# A nanobody against an NTF2 family protein

We start with a nanobody of 116 residues, and the prediction cannot say with confidence how it sits on its target. That target is a nuclear transport factor 2 (NTF2) family protein from Acidimicrobiia, or possibly one domain of it.

Here is the target: MTTDTTTTTTPAVDTSVVDAYLATWNETDPAARAELIERSLGADLWYRDPMLEADGLEAYDAMIAAVQAQFPGLVMRRTSDVDAHRDLVRFTWALDAPGAEPTIAGLDVAKFDADGRLHRIIGFVGEDVPGR

And here is the starting nanobody: QVQLVESGGGLVQPRGSLRLSCAASGFTVGSAIMSWYRQAPGKEREMVSTILGRSGITNYSDSVKGRFTISRDNAKNTVYLHMNSLKPEDTAVYYCNALFGSGIPWGQGTQVTVSS

Modelled complex:
Amino acid sequence: MTTDTTTTTTPAVDTSVVDAYLATWNETDPAARAELIERSLGADLWYRDPMLEADGLEAYDAMIAAVQAQFPGLVMRRTSDVDAHRDLVRFTWALDAPGAEPTIAGLDVAKFDADGRLHRIIGFVGEDVPGR
Amino acid sequence: QVQLVESGGGLVQPRGSLRLSCAASGFTVGSAIMSWYRQAPGKEREMVSTILGRSGITNYSDSVKGRFTISRDNAKNTVYLHMNSLKPEDTAVYYCNALFGSGIPWGQGTQVTVSS
């Protein structure tokens, strides 16, 4: 009986997708980053934070490359559990880079698409953004 | 039209001070990631200092920390680099750069020369 599988109207959150998304910030090799992007982000991506925006994966990849140039050696890391309900997730992060003080910290809210990829990402930046 | 114009470079003696200015048009510096880079002859362009959009969070390369200060005047739409305790190794062309929306504009650069 396979009809019961349709009861997954709220699919379980796969945190590996969130971590693959965060890994795109750390990956400097364009081909390896493209693999992470394909694994984690939907083609109709809508990304917004206080400074930056990207629509679609090509614009996103260019944005990441530009930020990596501004913060050579940057390391992005998740600093909270992934908090989830429905197809939405919330998590905090920190970005460390040589010469950057204080640590740049923030919070993202993101939405999964039907294929299990993130396609809406809303970021907030600030050292006092509440964590989990 | 987006434009960044650097000024304030010049010749200065060791342990001297300079203030560089980066005047922006076509966008608001308070909504961007504003950076100073420098490039000495024969070297790669390197990040010197950055100031984040609305938060105003700053960062500095280790080579300038404690000697340089980045600041911003939103009313004049201008970013400054206050350089103190200058050393001959600070000699470079200094560039202003902005990261905002989907754009990455650069200025044309201003020469700083610290005599040896």

Every structure and binding effect I describe comes from computation, and none from measurement. Numbering runs straight along each chain, without an antibody numbering scheme. In each round, a script makes an edit to the best design so far, which I call the incumbent.

## The binder's three loops

Round one is I57T, in CDR2. Set against the incumbent, it comes out worse in the prediction. Threonine keeps the branched shape of isoleucine but is smaller and carries a hydroxyl. Neither version has a dependable pose, so I cannot tie the loss to any contact.

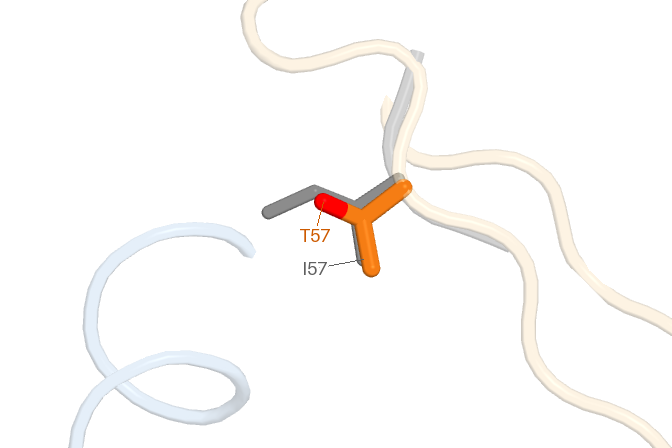
I57T, with the old binder laid onto the new pose and no target residue near enough to draw; in all close-ups the old side chain is gray, the new one orange and the target's residues blue. In every panel, a dashed line is a polar contact in that particular model; some don't hold up in repeat predictions, and the text doesn't count them.

In round two, the I104G variant is a weaker predicted binder than the incumbent. Glycine removes a hydrophobic side chain from CDR3 and frees the backbone. Either change could matter, but the placement is uncertain before and after.

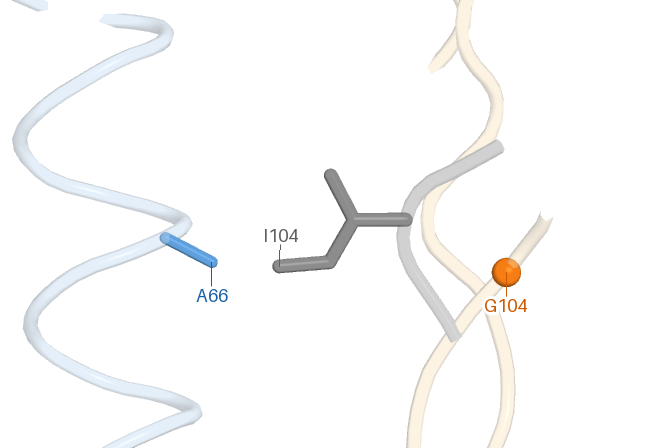
I104G, shown with the target's A66.

Round three goes to CDR1. With the incumbent as the baseline, I33A lowers predicted affinity. Alanine offers much less surface for packing, although without a trustworthy pose I cannot say what the isoleucine was touching.

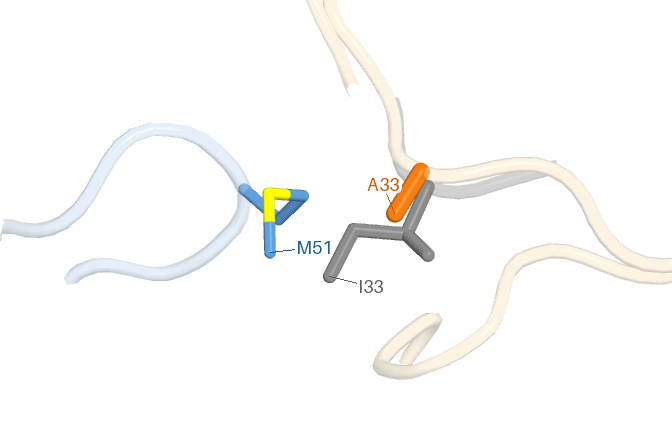
I33A and the target's M51, with the old binder laid onto the new pose.

Round four stays in that loop with S31W, which is expected to bind about as well as the incumbent. A small polar residue becomes a large aromatic one, yet the binder still finds no definite position. We keep the serine.

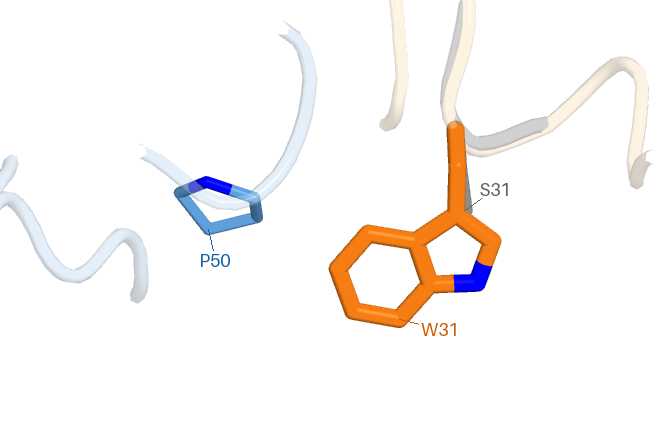
S31W and the target's P50, with the old binder laid onto the new pose.

For round five, the model suggests that N59T, in CDR2, hinders recognition of the target. Threonine is shorter than asparagine and lacks its amide, so it has different options for hydrogen bonding. Both poses are too doubtful to show whether that is the cause.

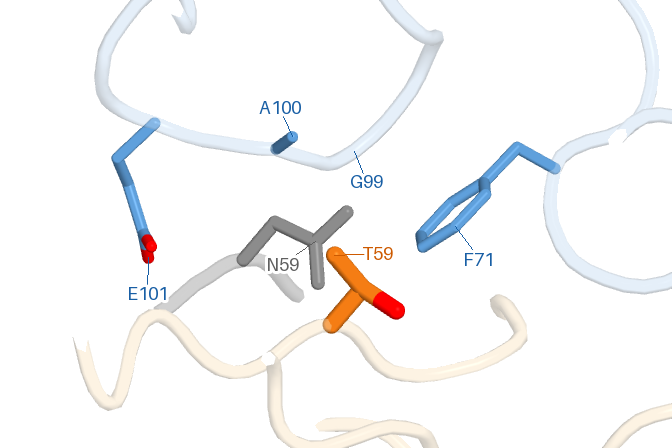
N59T, shown with the target's F71, G99, A100 and E101.

Round six tries I104P, and the computed result is worse than the incumbent. Proline restricts the CDR3 backbone where glycine loosened it, and both lose, so flexibility alone seems a poor explanation. Again there are no reliable contacts to consult.

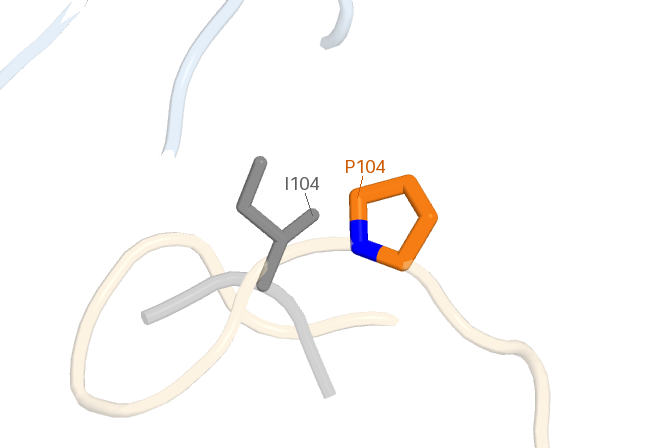
I104P, with the old binder laid onto the new pose and no target residue close enough to draw.

## CDR2 and the binder's position 99

In round seven, the G53R variant is predicted to bind more weakly than the incumbent. A long, charged side chain replaces glycine in CDR2, where it might crowd its neighbours or disfavor a turn. That is only conjecture, since the pose remains unresolved. The starting design is still our incumbent.

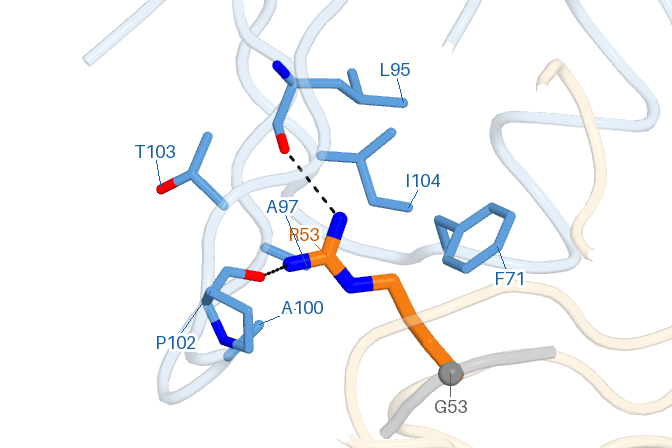
G53R among target residues including F71, A100, P102 and I104, with the old binder laid onto the new pose.

Round eight moves one residue along, to R54P, which raises predicted affinity over the incumbent. With arginine there was no dependable pose. With proline there is one, and the ring packs against M51, in a loop of the target. Proline offers a compact nonpolar surface that suits methionine, and it may also steady CDR2, though removing the charge could contribute too. R54P is carried forward.

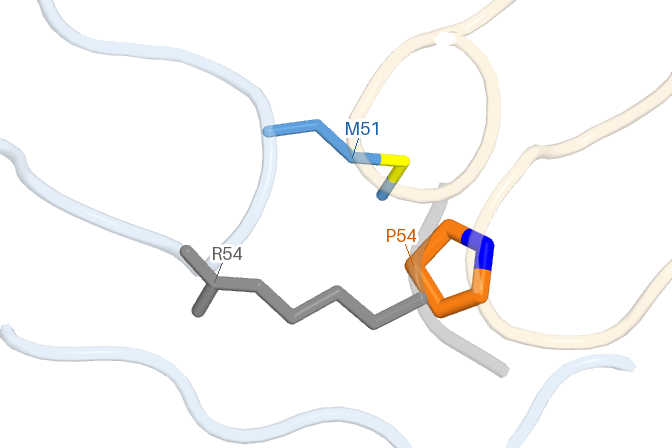
R54P, shown with the target's M51.

Round nine is L99Y, in CDR3, and this variant is expected to be a far weaker binder. In the incumbent, the leucine lies against the target's L52 and against A66, V67 and Q70 on a target helix. With tyrosine, the binder can no longer be placed with confidence. I infer that this largely nonpolar patch fits leucine closely and has trouble accepting a longer, rigid ring.

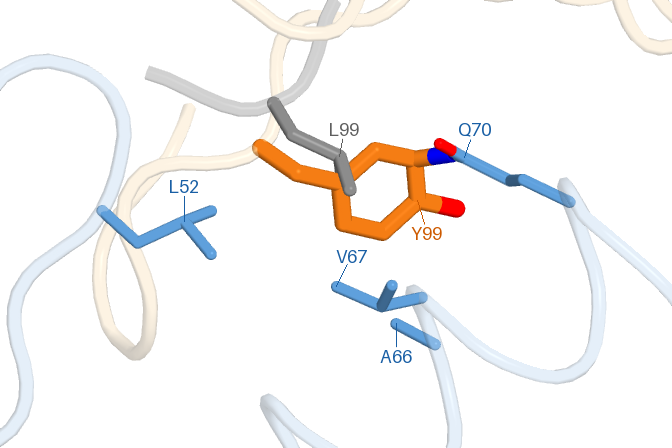
L99Y, shown with the target's L52, A66, V67 and Q70.

In round ten, the model suggests that L52I, in the binder's CDR2, makes little difference to recognition. Leucine packs against the target's M51 and I104, and isoleucine keeps both while also reaching the target's F71. The binder's N59 also gains packing on the target's A100 and a hydrogen bond to its backbone. Those additions bring no clear benefit, so a longer list of contacts need not mean a better design. Leucine stays.

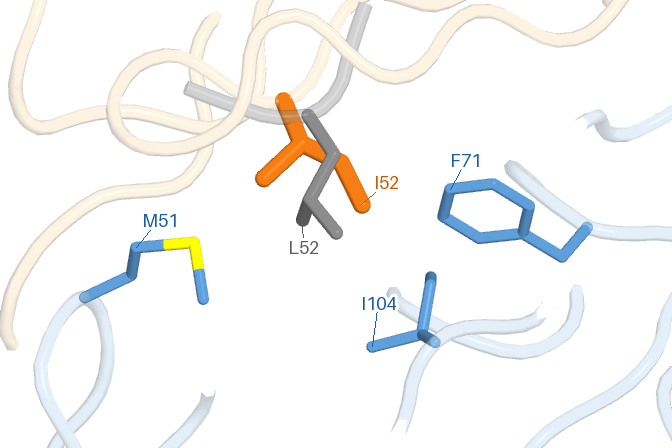
The binder's L52I, shown with the target's M51, F71 and I104.

Round eleven returns to I57T, now on top of R54P, and it comes out far better than the incumbent in the prediction. Isoleucine packs against the target's E101, P102 and I104. Threonine keeps those, adds the target's A100, and hydrogen-bonds to the backbone of the target's P102. Beside it, the binder's T58 gains a backbone-to-backbone hydrogen bond with the target's E101, and the binder's N59 packs against A100.

Threonine plausibly suits this target loop because its methyl group can pack while its hydroxyl meets exposed backbone. Remember that the same edit lost in round one. My reading is that it helps only once CDR2 is seated, as it appears to be with proline at 54. The incumbent is now R54P/I57T.

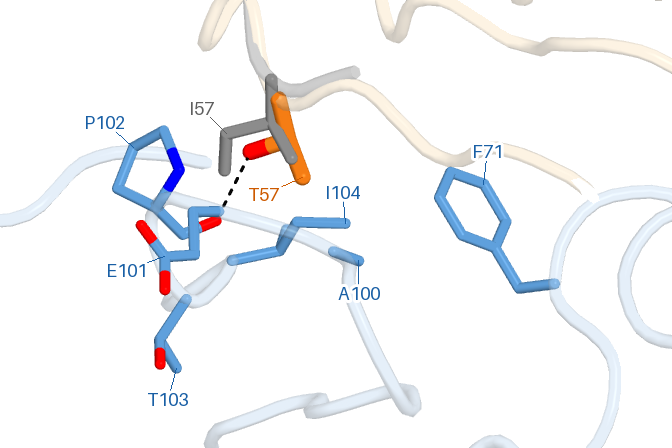
I57T, shown with the target's F71 and its stretch from A100 to I104.

## CDR3 and the base of CDR2

In round twelve, the F100V variant is no different from the incumbent, near enough, in predicted binding. The phenylalanine in CDR3 only grazes the target's M51 and L52, and valine does the same. The aromatic ring seems to contribute little here, and the edit is not kept.

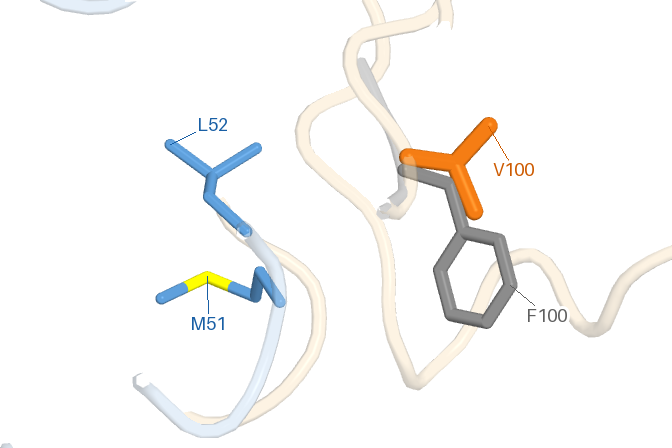
F100V, shown with the target's M51 and L52.

Round thirteen is L99I, which sharply lowers predicted affinity relative to the incumbent. Leucine here rests on the target's A66, V67 and Q70, and with isoleucine the pose becomes unreliable. The two residues have the same size and similar hydrophobicity, but isoleucine branches closer to the backbone. Taken with the tyrosine result, this suggests that the helix surface selects for leucine's particular shape.

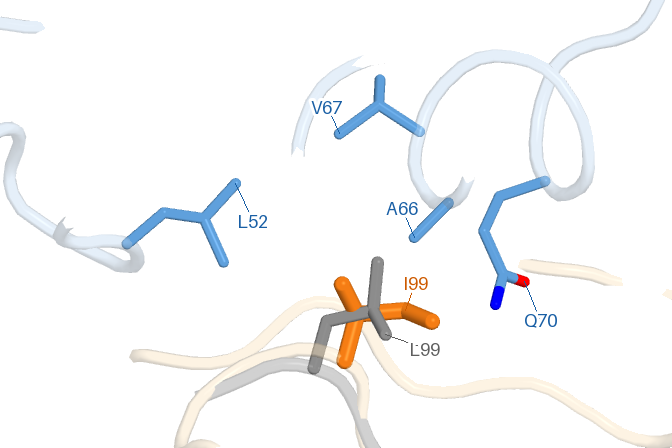
L99I and the target's L52, A66, V67 and Q70, with the variant laid onto the earlier design's pose.

Round fourteen brings S102M, expected to be a much weaker binder than the incumbent. The serine, in CDR3, makes only a glancing contact with the target's E53, yet with methionine there is no convincing pose. That light contact does not explain so large a loss. Perhaps the longer side chain has no room, or perhaps it disturbs the loop.

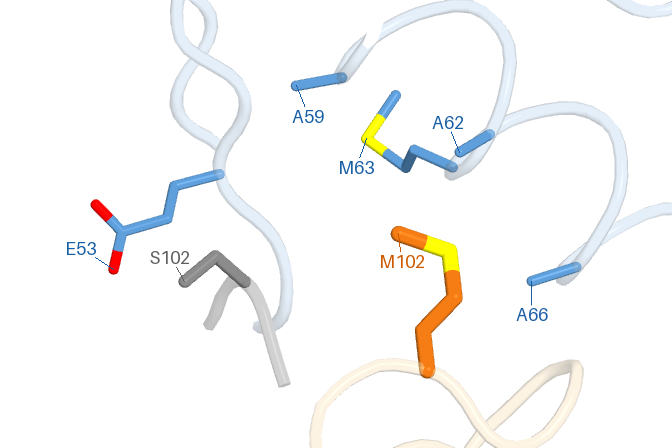
S102M and the target's E53, A59, A62, M63 and A66, with the variant laid onto the earlier design's pose.

For round fifteen, the model suggests that T50Y severely hinders recognition. The threonine, at the base of CDR2, hydrogen-bonds to the backbone of the target's Q70 and packs against Q70 and F71. With tyrosine, the binder has no secure placement. Tyrosine also has a hydroxyl, but holds it much farther out, so it probably cannot make the same bond and may crowd the site.

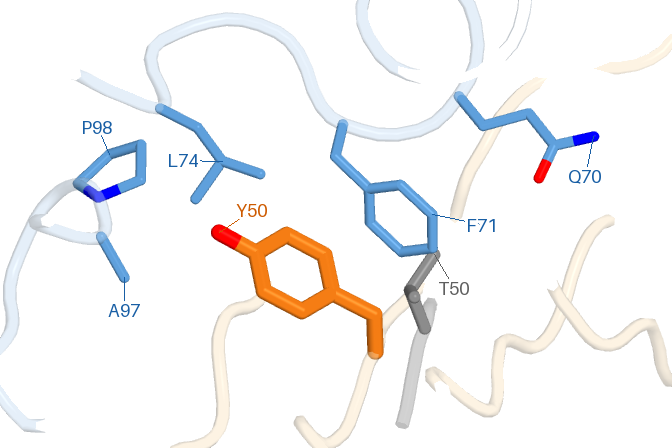
T50Y, shown with the target's Q70, F71, L74, A97 and P98.

## Flanking positions in CDR3 and CDR1

Round sixteen is I104N, in the binder's CDR3, and the computed result is better than the incumbent. Both isoleucine and asparagine only brush the target's A66. Elsewhere, the binder's T50 loses its packing against the target's Q70, so the contacts do not account for the gain. Glycine and proline both lost here, though on the starting design, which warns us against assuming that any replacement would do. I104N joins the incumbent.

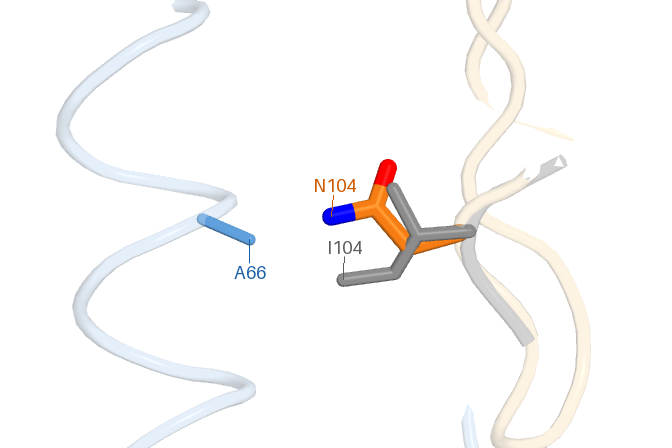
The binder's I104N, shown with the target's A66.

In round seventeen, the G103L variant is predicted to bind about as well as the incumbent. Neither glycine nor leucine at this CDR3 position keeps up a contact with the target. The extra hydrophobic surface apparently finds no partner, and we keep the glycine.

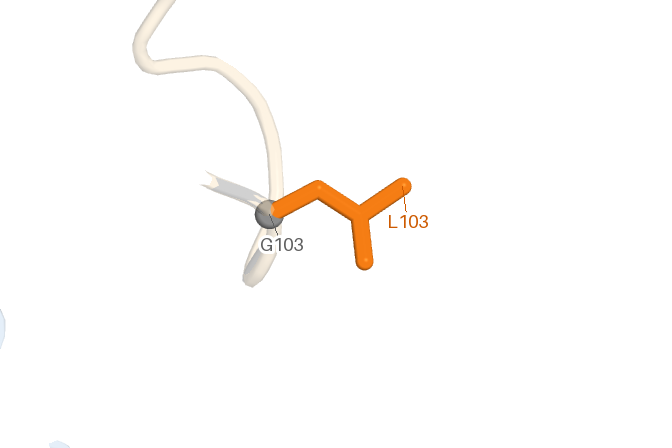
G103L, with no target residue close enough to draw.

Round eighteen is G30S, in CDR1, which leaves predicted affinity near the incumbent's baseline. Serine adds a hydroxyl, but neither residue has a lasting contact with the target, which fits the unchanged outcome. This edit is not carried forward.

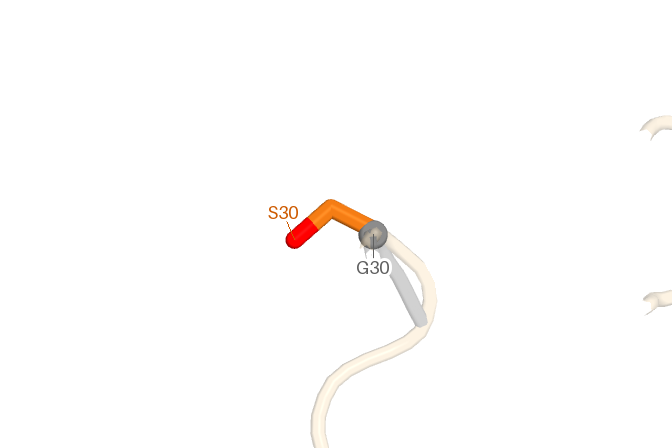
G30S, with no target residue near enough to show.

## The whole interface

The best design overall is R54P/I57T/I104N. It is predicted to bind far better than the start, and its modelled interface is moderately confident.

Here is its sequence: QVQLVESGGGLVQPRGSLRLSCAASGFTVGSAIMSWYRQAPGKEREMVSTILGPSGTTNYSDSVKGRFTISRDNAKNTVYLHMNSLKPEDTAVYYCNALFGSGNPWGQGTQVTVSS

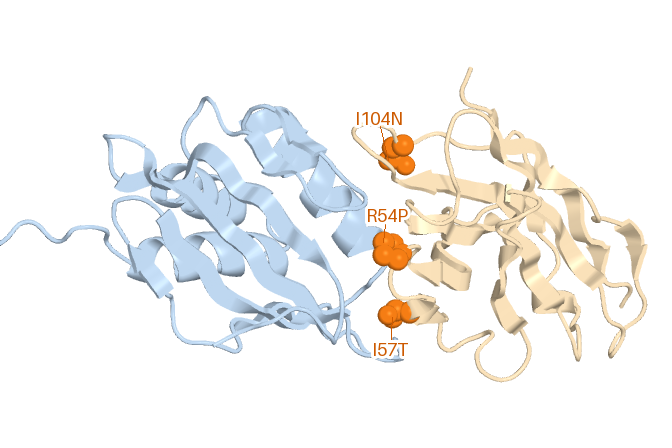
The whole final complex, with the target pale blue, the binder pale orange and the side chains that differ from the start as orange spheres.

So what does this target want? The predictions favor a binder that surrounds the target's Q70 with small or medium polar side chains. The binder's S35 and N97 hydrogen-bond to that glutamine, and its T50 and N59 bond to the glutamine's backbone. The binder's I33 and framework Y37 pack against it, while framework M47 rests on the target's P72. On the same target helix, the predictions favor leucine at binder position 99, covering A66, V67 and Q70.

Around the target's M51, they favor nonpolar packing from the binder's I33, proline at 54, and leucine or isoleucine at 52. The binder's G101 adds backbone hydrogen bonds to the target's M51 and E53. Along the target's A100 to I104, they favor threonine at binder position 57, provided proline is at 54, with the binder's T58 pairing backbone to backbone. Asparagine is preferred at the binder's 104, for reasons that remain unclear. Several of these residues, including S35, N97 and G101, are never edited, so their roles rest on the modelled structure alone.

The predictions argue most strongly against tyrosine or isoleucine at binder position 99, tyrosine at 50 and methionine at 102. On the starting design they also disfavor alanine at 33, arginine at 53, threonine at 59, and glycine or proline at 104, while the edits tried at 30, 31, 100 and 103 change little. Above all, they favor side chains that fit closely, with short polar groups where the target exposes its backbone and no added bulk where the fit already looks tight.